Researcher: The target is ribosome-binding factor A from Bacteroidota: MSETIVQKKLAKLVQQELSNLISVEHAYTPGALLTIHLVRVTADLSLAKVYITVLPDGKLEAAVQALNDNAWAVRYSLAQRIRNKVRKIPELRFYADDSFIEADRINQLIDGLDIPPPSPEDDDADPV

The starting antibody Fv, with heavy (HC) and light (LC) chains each numbered sequentially, is: VH: QVQLQESGPGLVKPSQTLSLTCTVSGGSISSRDYDWSWIRQPPGKGLEWIGVINFFDLTQYSPSLKSRVSISWDTSKNQFSLKLSSVTPADTAVYYCARATFEDGYFYFDYWGQGTMVTVSS VL: QSALTQPPSVSGTPGQSVTISCAGANNNIGFALYVSWYQQLPGTAPKLMIYKVSTRPSGIPDRFSGSKSGNTASLTISGLQAEDEADYYCASFYPDSLMVFGTGTKLTVL

Predicted starting complex, target first:
Amino acid sequence: MSETIVQKKLAKLVQQELSNLISVEHAYTPGALLTIHLVRVTADLSLAKVYITVLPDGKLEAAVQALNDNAWAVRYSLAQRIRNKVRKIPELRFYADDSFIEADRINQLIDGLDIPPPSPEDDDADPV
Amino acid sequence: QVQLQESGPGLVKPSQTLSLTCTVSGGSISSRDYDWSWIRQPPGKGLEWIGVINFFDLTQYSPSLKSRVSISWDTSKNQFSLKLSSVTPADTAVYYCARATFEDGYFYFDYWGQGTMVTVSS
Amino acid sequence: QSALTQPPSVSGTPGQSVTISCAGANNNIGFALYVSWYQQLPGTAPKLMIYKVSTRPSGIPDRFSGSKSGNTASLTISGLQAEDEADYYCASFYPDSLMVFGTGTKLTVL
């Protein structure tokens, strides 16, 4: 499913500003280095899904929980940083990013099991 | 030169809704640069943050008051308001409105109203 | 609940330096380490003295300074003057409260 230009622009803006905000405010990741790997924004621009990694990775689940427990405060701070660039602020939801591990696991399964790739999904095109 | 002034009844009966208004002059309440906050101080006690509203109509409230409080604004009158429902004598306090400035990831309250005393009593 | 603890009172004589502490209850609350300080003279609204830990707004004398070490912020008043007698509050963010004021400190100038 492809994102619109508006979704991609907002996702990039959110990723850049959250990265700066979270690196300054270490409250959510004490003793860990947090990285935002990817942001995906829903078609109606109401929700930003934020995929993170941390080092050491043993703290990843706690960091995701802490960010989601404090999503209001993070969203408020994000709004203050981008107030002149957007008409509204998406809600935030944080996820563990295990995409490299999952992609590598799927590749190993495909090599061993010959699983056909799924069809392109049914279209639920997102207006912009 | 921004000035804030609280107004509203000084006496409210228990179980009623406390309703206060802050009138802003010398600046626009709808500025993207500032947020607007209510803070209270019971007699002889410390400051207690109540909540805030920003340009995007986002609100946040102190957890201890969240179930009873709402903050709203009326940009045509350059005012923002506090409603606190189901009051008890414990809500007796001086109520302040304040401008909240967000700078480099930090909040601070750089302009305050004079405060208005609200007594909750039968 | 208060998560920013201040001493209930401090005192000093004119010309001395005094320090008022503001301690977070939890070492892991990073953005609670960004504090502002407010002076409240009797019968008046609070006045912003320090923001962003150590920055003075225009018009605040440089004898007021702020600092932070670990989970504790400090307001230091050097060259203490009689007019500094007031209540002092720190304020900061906490994860589920947004803004929290400290417990307050009464400064007495002897």

Modeller: All structures and effects described here, whether gains, losses or no change, are computed rather than measured.

Researcher: The first trial is HC N54V, in CDR-H2, where Asn54 rests against target Tyr76. What happens?

Modeller: It is expected to reduce affinity. The variant has no reliable pose, but branched, nonpolar valine may fit this spot less well than an amide.

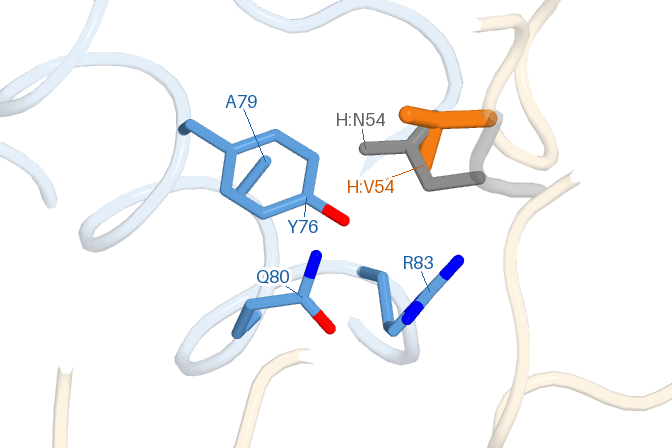
HC N54V, with the old side chain gray, the new one orange, and target Tyr76, Ala79, Gln80 and Arg83 blue. The close-ups each come from a single predicted structure, whose polar contacts are dashed; some don't hold up in repeat predictions, and the text doesn't count them.

Researcher: What about LC G30S, at a CDR-L1 glycine with no stable target contact?

Modeller: Predicted affinity is essentially unchanged. Serine finds no lasting partner either, so glycine stays.

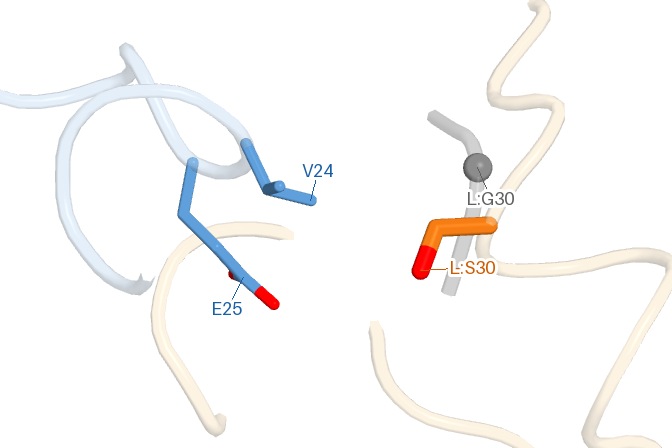
LC G30S near target Val24 and Glu25, with the old binder overlaid on the new pose.

Researcher: Its neighbour Phe31 also lacks a steady contact. What does LC F31Y do?

Modeller: Affinity is expected to stay level. The added hydroxyl appears to have nothing to engage, and the edit is dropped.

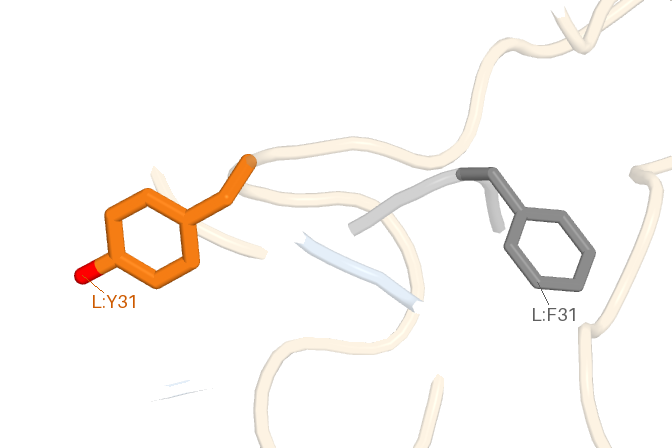
LC F31Y, with the old binder overlaid on the new pose and no target residue close enough to draw.

Researcher: HC F102K replaces a CDR-H3 ring lying against target Ser77 and Gln80.

Modeller: That is expected to reduce affinity. The pose is uncertain, though target Arg81 and Arg83 are nearby and could repel lysine's positive charge.

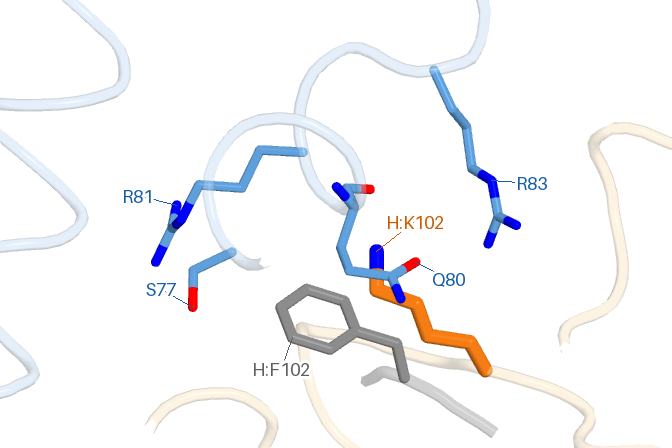
HC F102K with target Ser77, Gln80, Arg81 and Arg83.

Researcher: And HC R32M? In CDR-H1, Arg32 touches target Arg83 and Asn84, with hydrogen bonds to Arg83 that involve both residues' backbones.

Modeller: Predicted affinity falls. The new contacts are unclear, but methionine lacks arginine's side-chain hydrogen-bond donors, which probably help hold this target loop.

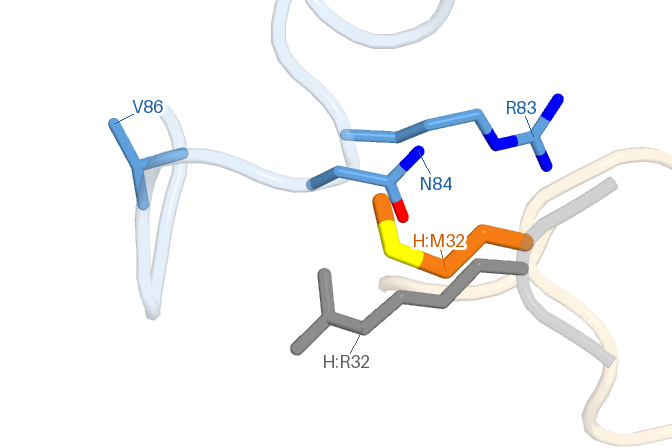
HC R32M overlaid on the earlier pose, with target Arg83, Asn84 and Val86.

Researcher: LC F31W+L98M changes the unengaged Phe31 together with CDR-L3's Leu98, which leans on target Trp72.

Modeller: The pair is expected to leave affinity about the same, and is not kept. No dependable pose emerges; methionine may simply be an adequate hydrophobic substitute for leucine.

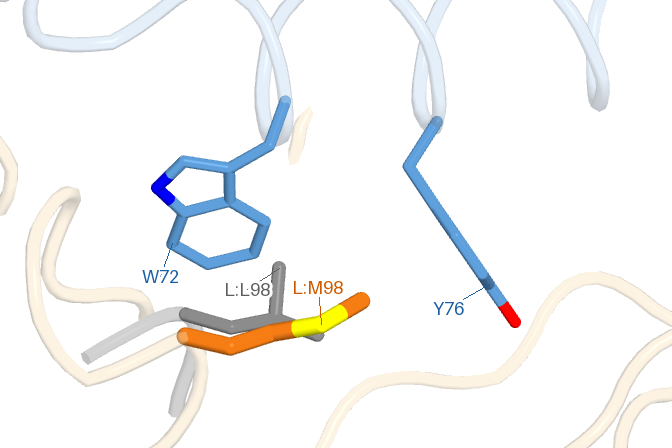
LC L98M with target Trp72 and Tyr76.

Researcher: HC F56V + LC L98R alters that leucine again, plus a CDR-H2 ring nestled among target Ala79, Arg83 and Val86 through Ile89.

Modeller: Together they are expected to reduce affinity. Valine may underfill the ring's site, or arginine may suit this basic surface poorly. With two edits and an unsettled pose, neither can be singled out.

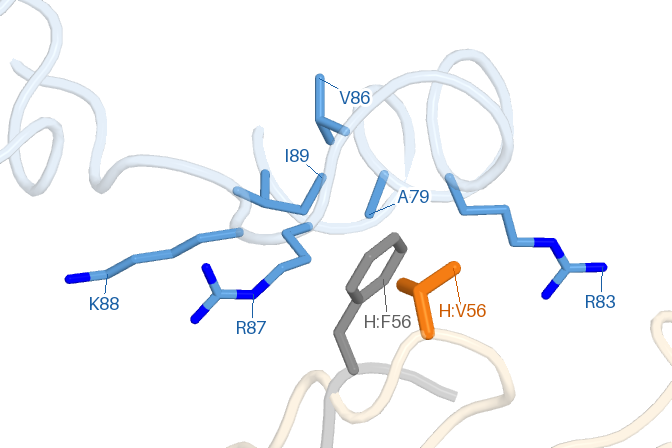
HC F56V with target Ala79, Arg83, Val86, Arg87, Lys88 and Ile89.

Researcher: How does HC L58E fare? Leu58, in CDR-H2, sits against target Arg75.

Modeller: Expected affinity hardly moves. Glutamate could trade hydrophobic contact for charge attraction, but the pose is too uncertain to show a salt bridge. The starting sequence remains the working design.

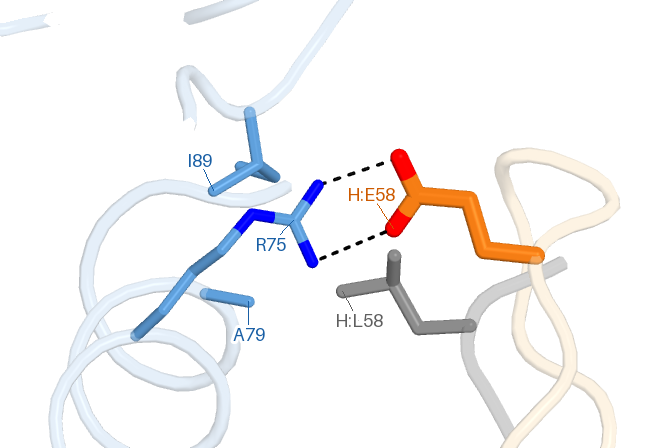
HC L58E with target Arg75, Ala79 and Ile89.

Researcher: Next is HC G105N + LC D96L. Gly105 in CDR-H3 only grazes target Glu25, and Asp96 in CDR-L3 just brushes target Asn70.

Modeller: This is expected to enhance affinity, and both edits enter the working design. The pose shifts: HC Asn105 hydrogen-bonds to target Arg81, and LC Leu96 meets target Tyr28 and Val74. HC Gln60 also reaches target Ala73, while HC Phe107 leaves target Tyr76. Turning two marginal positions into real contacts probably helps, though their contributions cannot be separated.

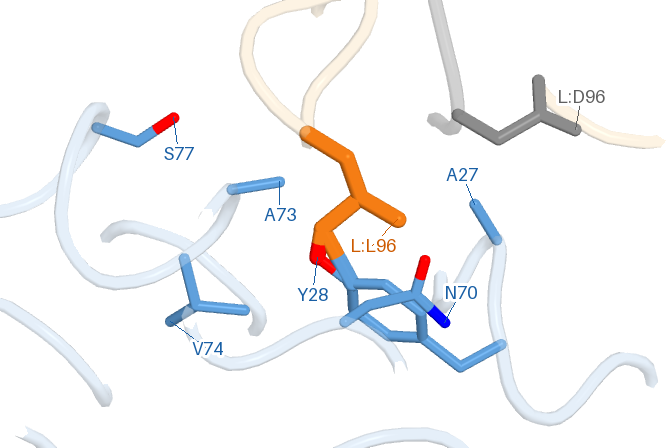
LC D96L with target Tyr28, Asn70, Ala73 and Val74, the old binder overlaid on the new pose.

Researcher: HC Q60L changes that CDR-H2 glutamine, now against target Trp72, Ala73 and Tyr76.

Modeller: Leucine is expected to enhance affinity and is carried forward. It touches the same three residues, so it likely matches their largely nonpolar surface better than an amide does. The HC Asp33 backbone also gains a hydrogen bond to target Arg83, and LC Leu98 picks up target Trp72.

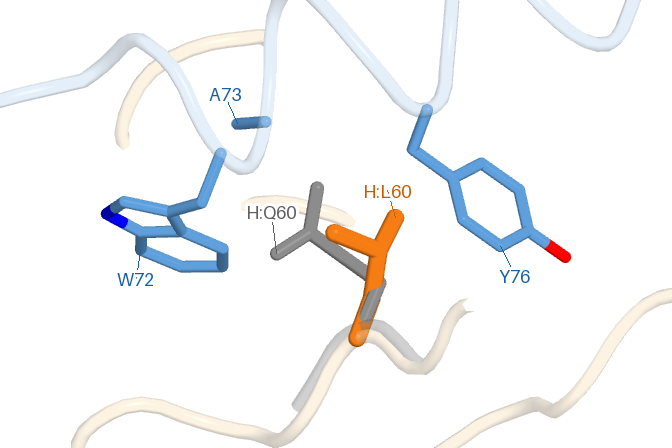
HC Q60L with target Trp72, Ala73 and Tyr76.

Researcher: What of HC F102W? Phe102 now contacts target Gln80, and its backbone hydrogen-bonds to target Arg83.

Modeller: No real change in affinity is predicted, so phenylalanine stays. Tryptophan still meets Gln80, but the backbone bonds to Arg83 from this position and HC Asp33 disappear. A larger ring seems to offer no net benefit.

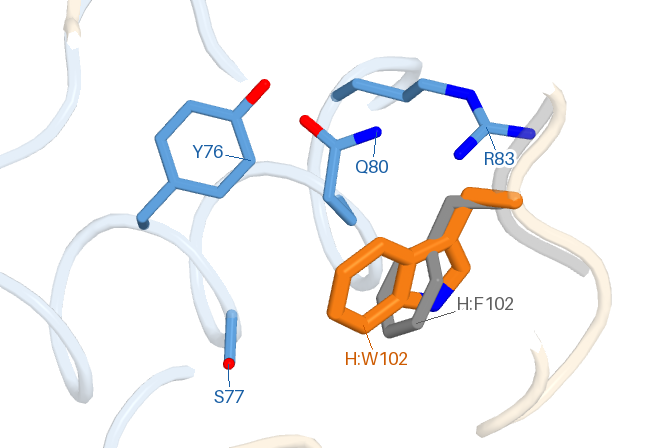
HC F102W with target Tyr76, Ser77, Gln80 and Arg83.

Researcher: HC V52G changes a CDR-H2 valine resting on target Tyr76.

Modeller: The edit is expected to reduce affinity. Glycine makes no stable contact, probably leaving a gap beside the tyrosine. HC Asp33 also loses its bond to target Arg83, although HC Phe56 gains contact with target Ala79.

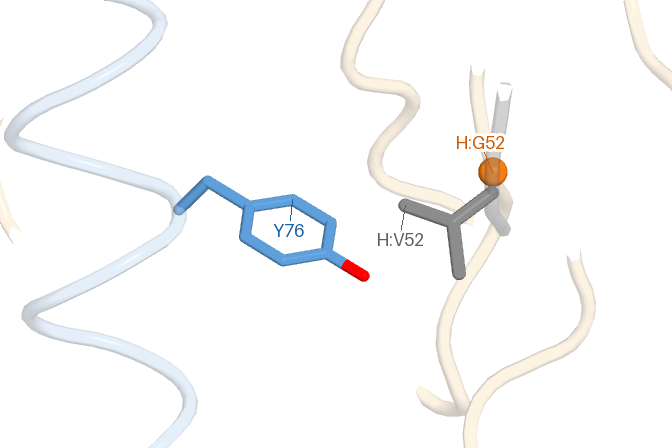
HC V52G with target Tyr76.

Researcher: And HC L58P + LC P95R? Leu58 now touches target Arg75, Tyr76 and Ile89, while Pro95 in CDR-L3 lies against target Glu25, Ala27 and Tyr28.

Modeller: Predicted affinity drops sharply, and the pose is unresolved. Adding one proline and removing another could distort either loop, but the blame cannot be divided.

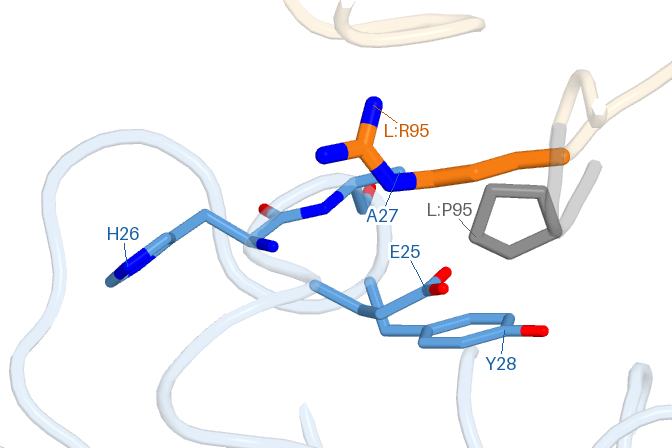
LC P95R overlaid on the earlier pose, with target Glu25, His26, Ala27 and Tyr28.

Researcher: HC N105D + LC G30N edits the asparagine bonded to target Arg81 and a glycine now skimming target Val24, Glu25 and His26.

Modeller: Affinity is expected to hold steady, so neither is adopted. HC Asp105 forms a salt bridge with Arg81, and LC Asn30 has no steady partner. The LC Leu96 backbone gains a hydrogen bond to target Ser77, while LC Leu98 loses target Trp72. The salt bridge may be worth little more than the hydrogen bond it replaces.

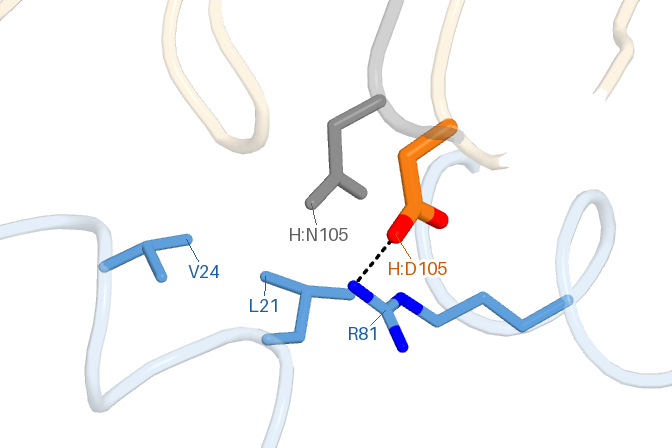
HC N105D with target Leu21, Val24 and Arg81.

Researcher: HC D35L replaces a CDR-H1 aspartate that hydrogen-bonds to target Tyr76 and Gln80.

Modeller: It is expected to reduce affinity greatly. There is no trustworthy pose, but leucine's side chain cannot make those bonds, which is the likely cost.

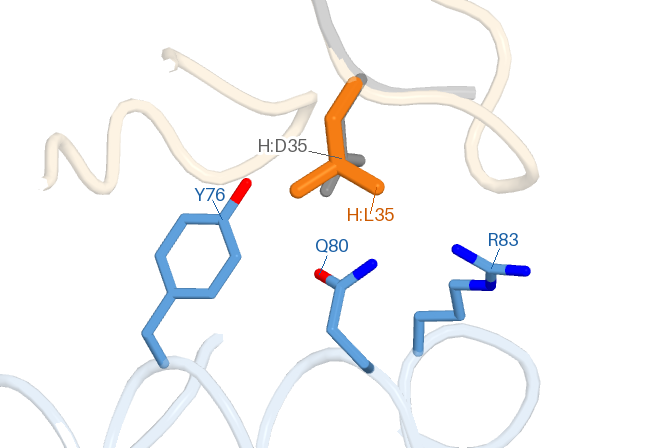
HC D35L overlaid on the earlier pose, with target Tyr76, Gln80 and Arg83.

Researcher: HC F102D returns to the phenylalanine that touches target Gln80 and bonds through its backbone to target Arg83. What follows?

Modeller: Aspartate is expected to enhance affinity greatly, and joins the working design. It forms a salt bridge with Arg83. HC Asn105 adds hydrogen bonds to the target's Ser77 backbone and to Gln80, which it also presses against. The links from HC Asp33 to Arg83 and LC Leu98 to target Trp72 are lost. With lysine unfavourable earlier and tryptophan neutral, charge seems to matter more here than bulk.

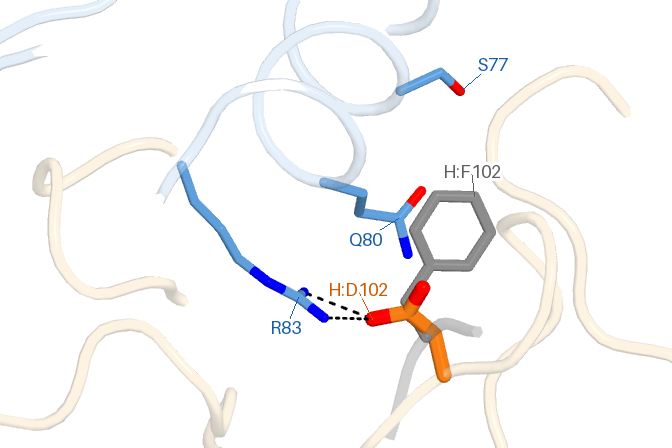
HC F102D with target Ser77, Gln80 and Arg83.

Researcher: What about HC R32V+D35F? Arg32 now hydrogen-bonds with target Arg83 and the Val86 backbone, and Asp35 with target Tyr76.

Modeller: A large reduction in affinity is expected. The variant cannot be placed reliably, but both edits remove hydrogen-bonding side chains, consistent with the earlier nonpolar replacements at each position.

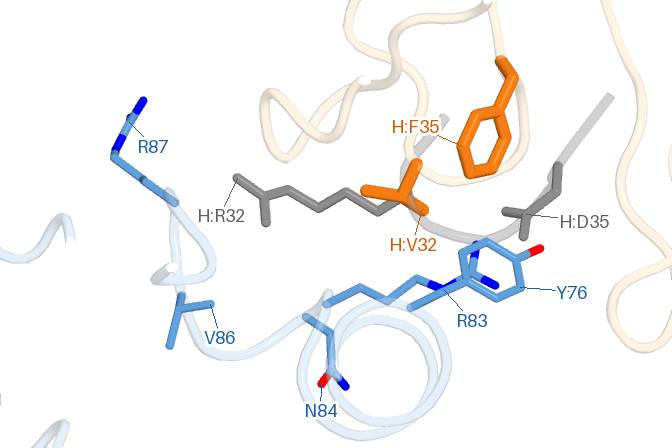
HC R32V+D35F with target Tyr76, Arg83, Asn84, Val86 and Arg87.

Researcher: Which design comes out best overall?

Modeller: The one carrying HC Q60L+F102D+G105N and LC D96L, which is expected to enhance affinity greatly over the start and has a confidently modelled interface: VH: QVQLQESGPGLVKPSQTLSLTCTVSGGSISSRDYDWSWIRQPPGKGLEWIGVINFFDLTLYSPSLKSRVSISWDTSKNQFSLKLSSVTPADTAVYYCARATDEDNYFYFDYWGQGTMVTVSS VL: QSALTQPPSVSGTPGQSVTISCAGANNNIGFALYVSWYQQLPGTAPKLMIYKVSTRPSGIPDRFSGSKSGNTASLTISGLQAEDEADYYCASFYPLSLMVFGTGTKLTVL

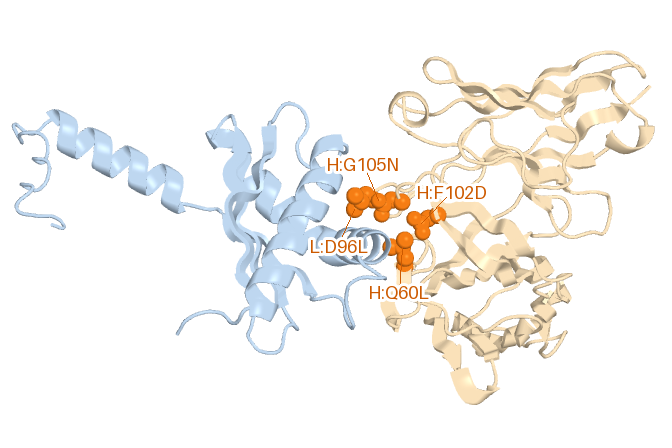
The final complex, with the target pale blue, the binder pale orange and side chains that differ from the start as orange spheres.

Researcher: So what does this target want from a binder?

Modeller: The predictions favor nonpolar cover along the target helix around Trp72, Ala73 and Tyr76, supplied by HC Val52, Leu58, Leu60 and Phe107. LC Leu96 extends it to target Tyr28 and Val74, while HC Phe56 lays a ring against the loop from target Arg83 to Ile89.

They also favor well-placed polar partners: aspartate at HC 102 for target Arg83, asparagine or perhaps aspartate at HC 105 for target Arg81, HC Arg32 for the loop's backbone, and HC Asp35 and Asn54 beside target Tyr76. The gain from HC Asn105 and LC Leu96 is predicted only as a pair.

They argue against nonpolar replacements at HC 32, 35 and 54, a positive charge at HC 102, and removing the side chain at HC 52. Shrinking HC Phe56, putting arginine at LC 98, and adding or removing loop prolines are suspect, though only from combined edits. The substitutions at LC 30 and 31, on the fringe of the interface, bring no predicted gain.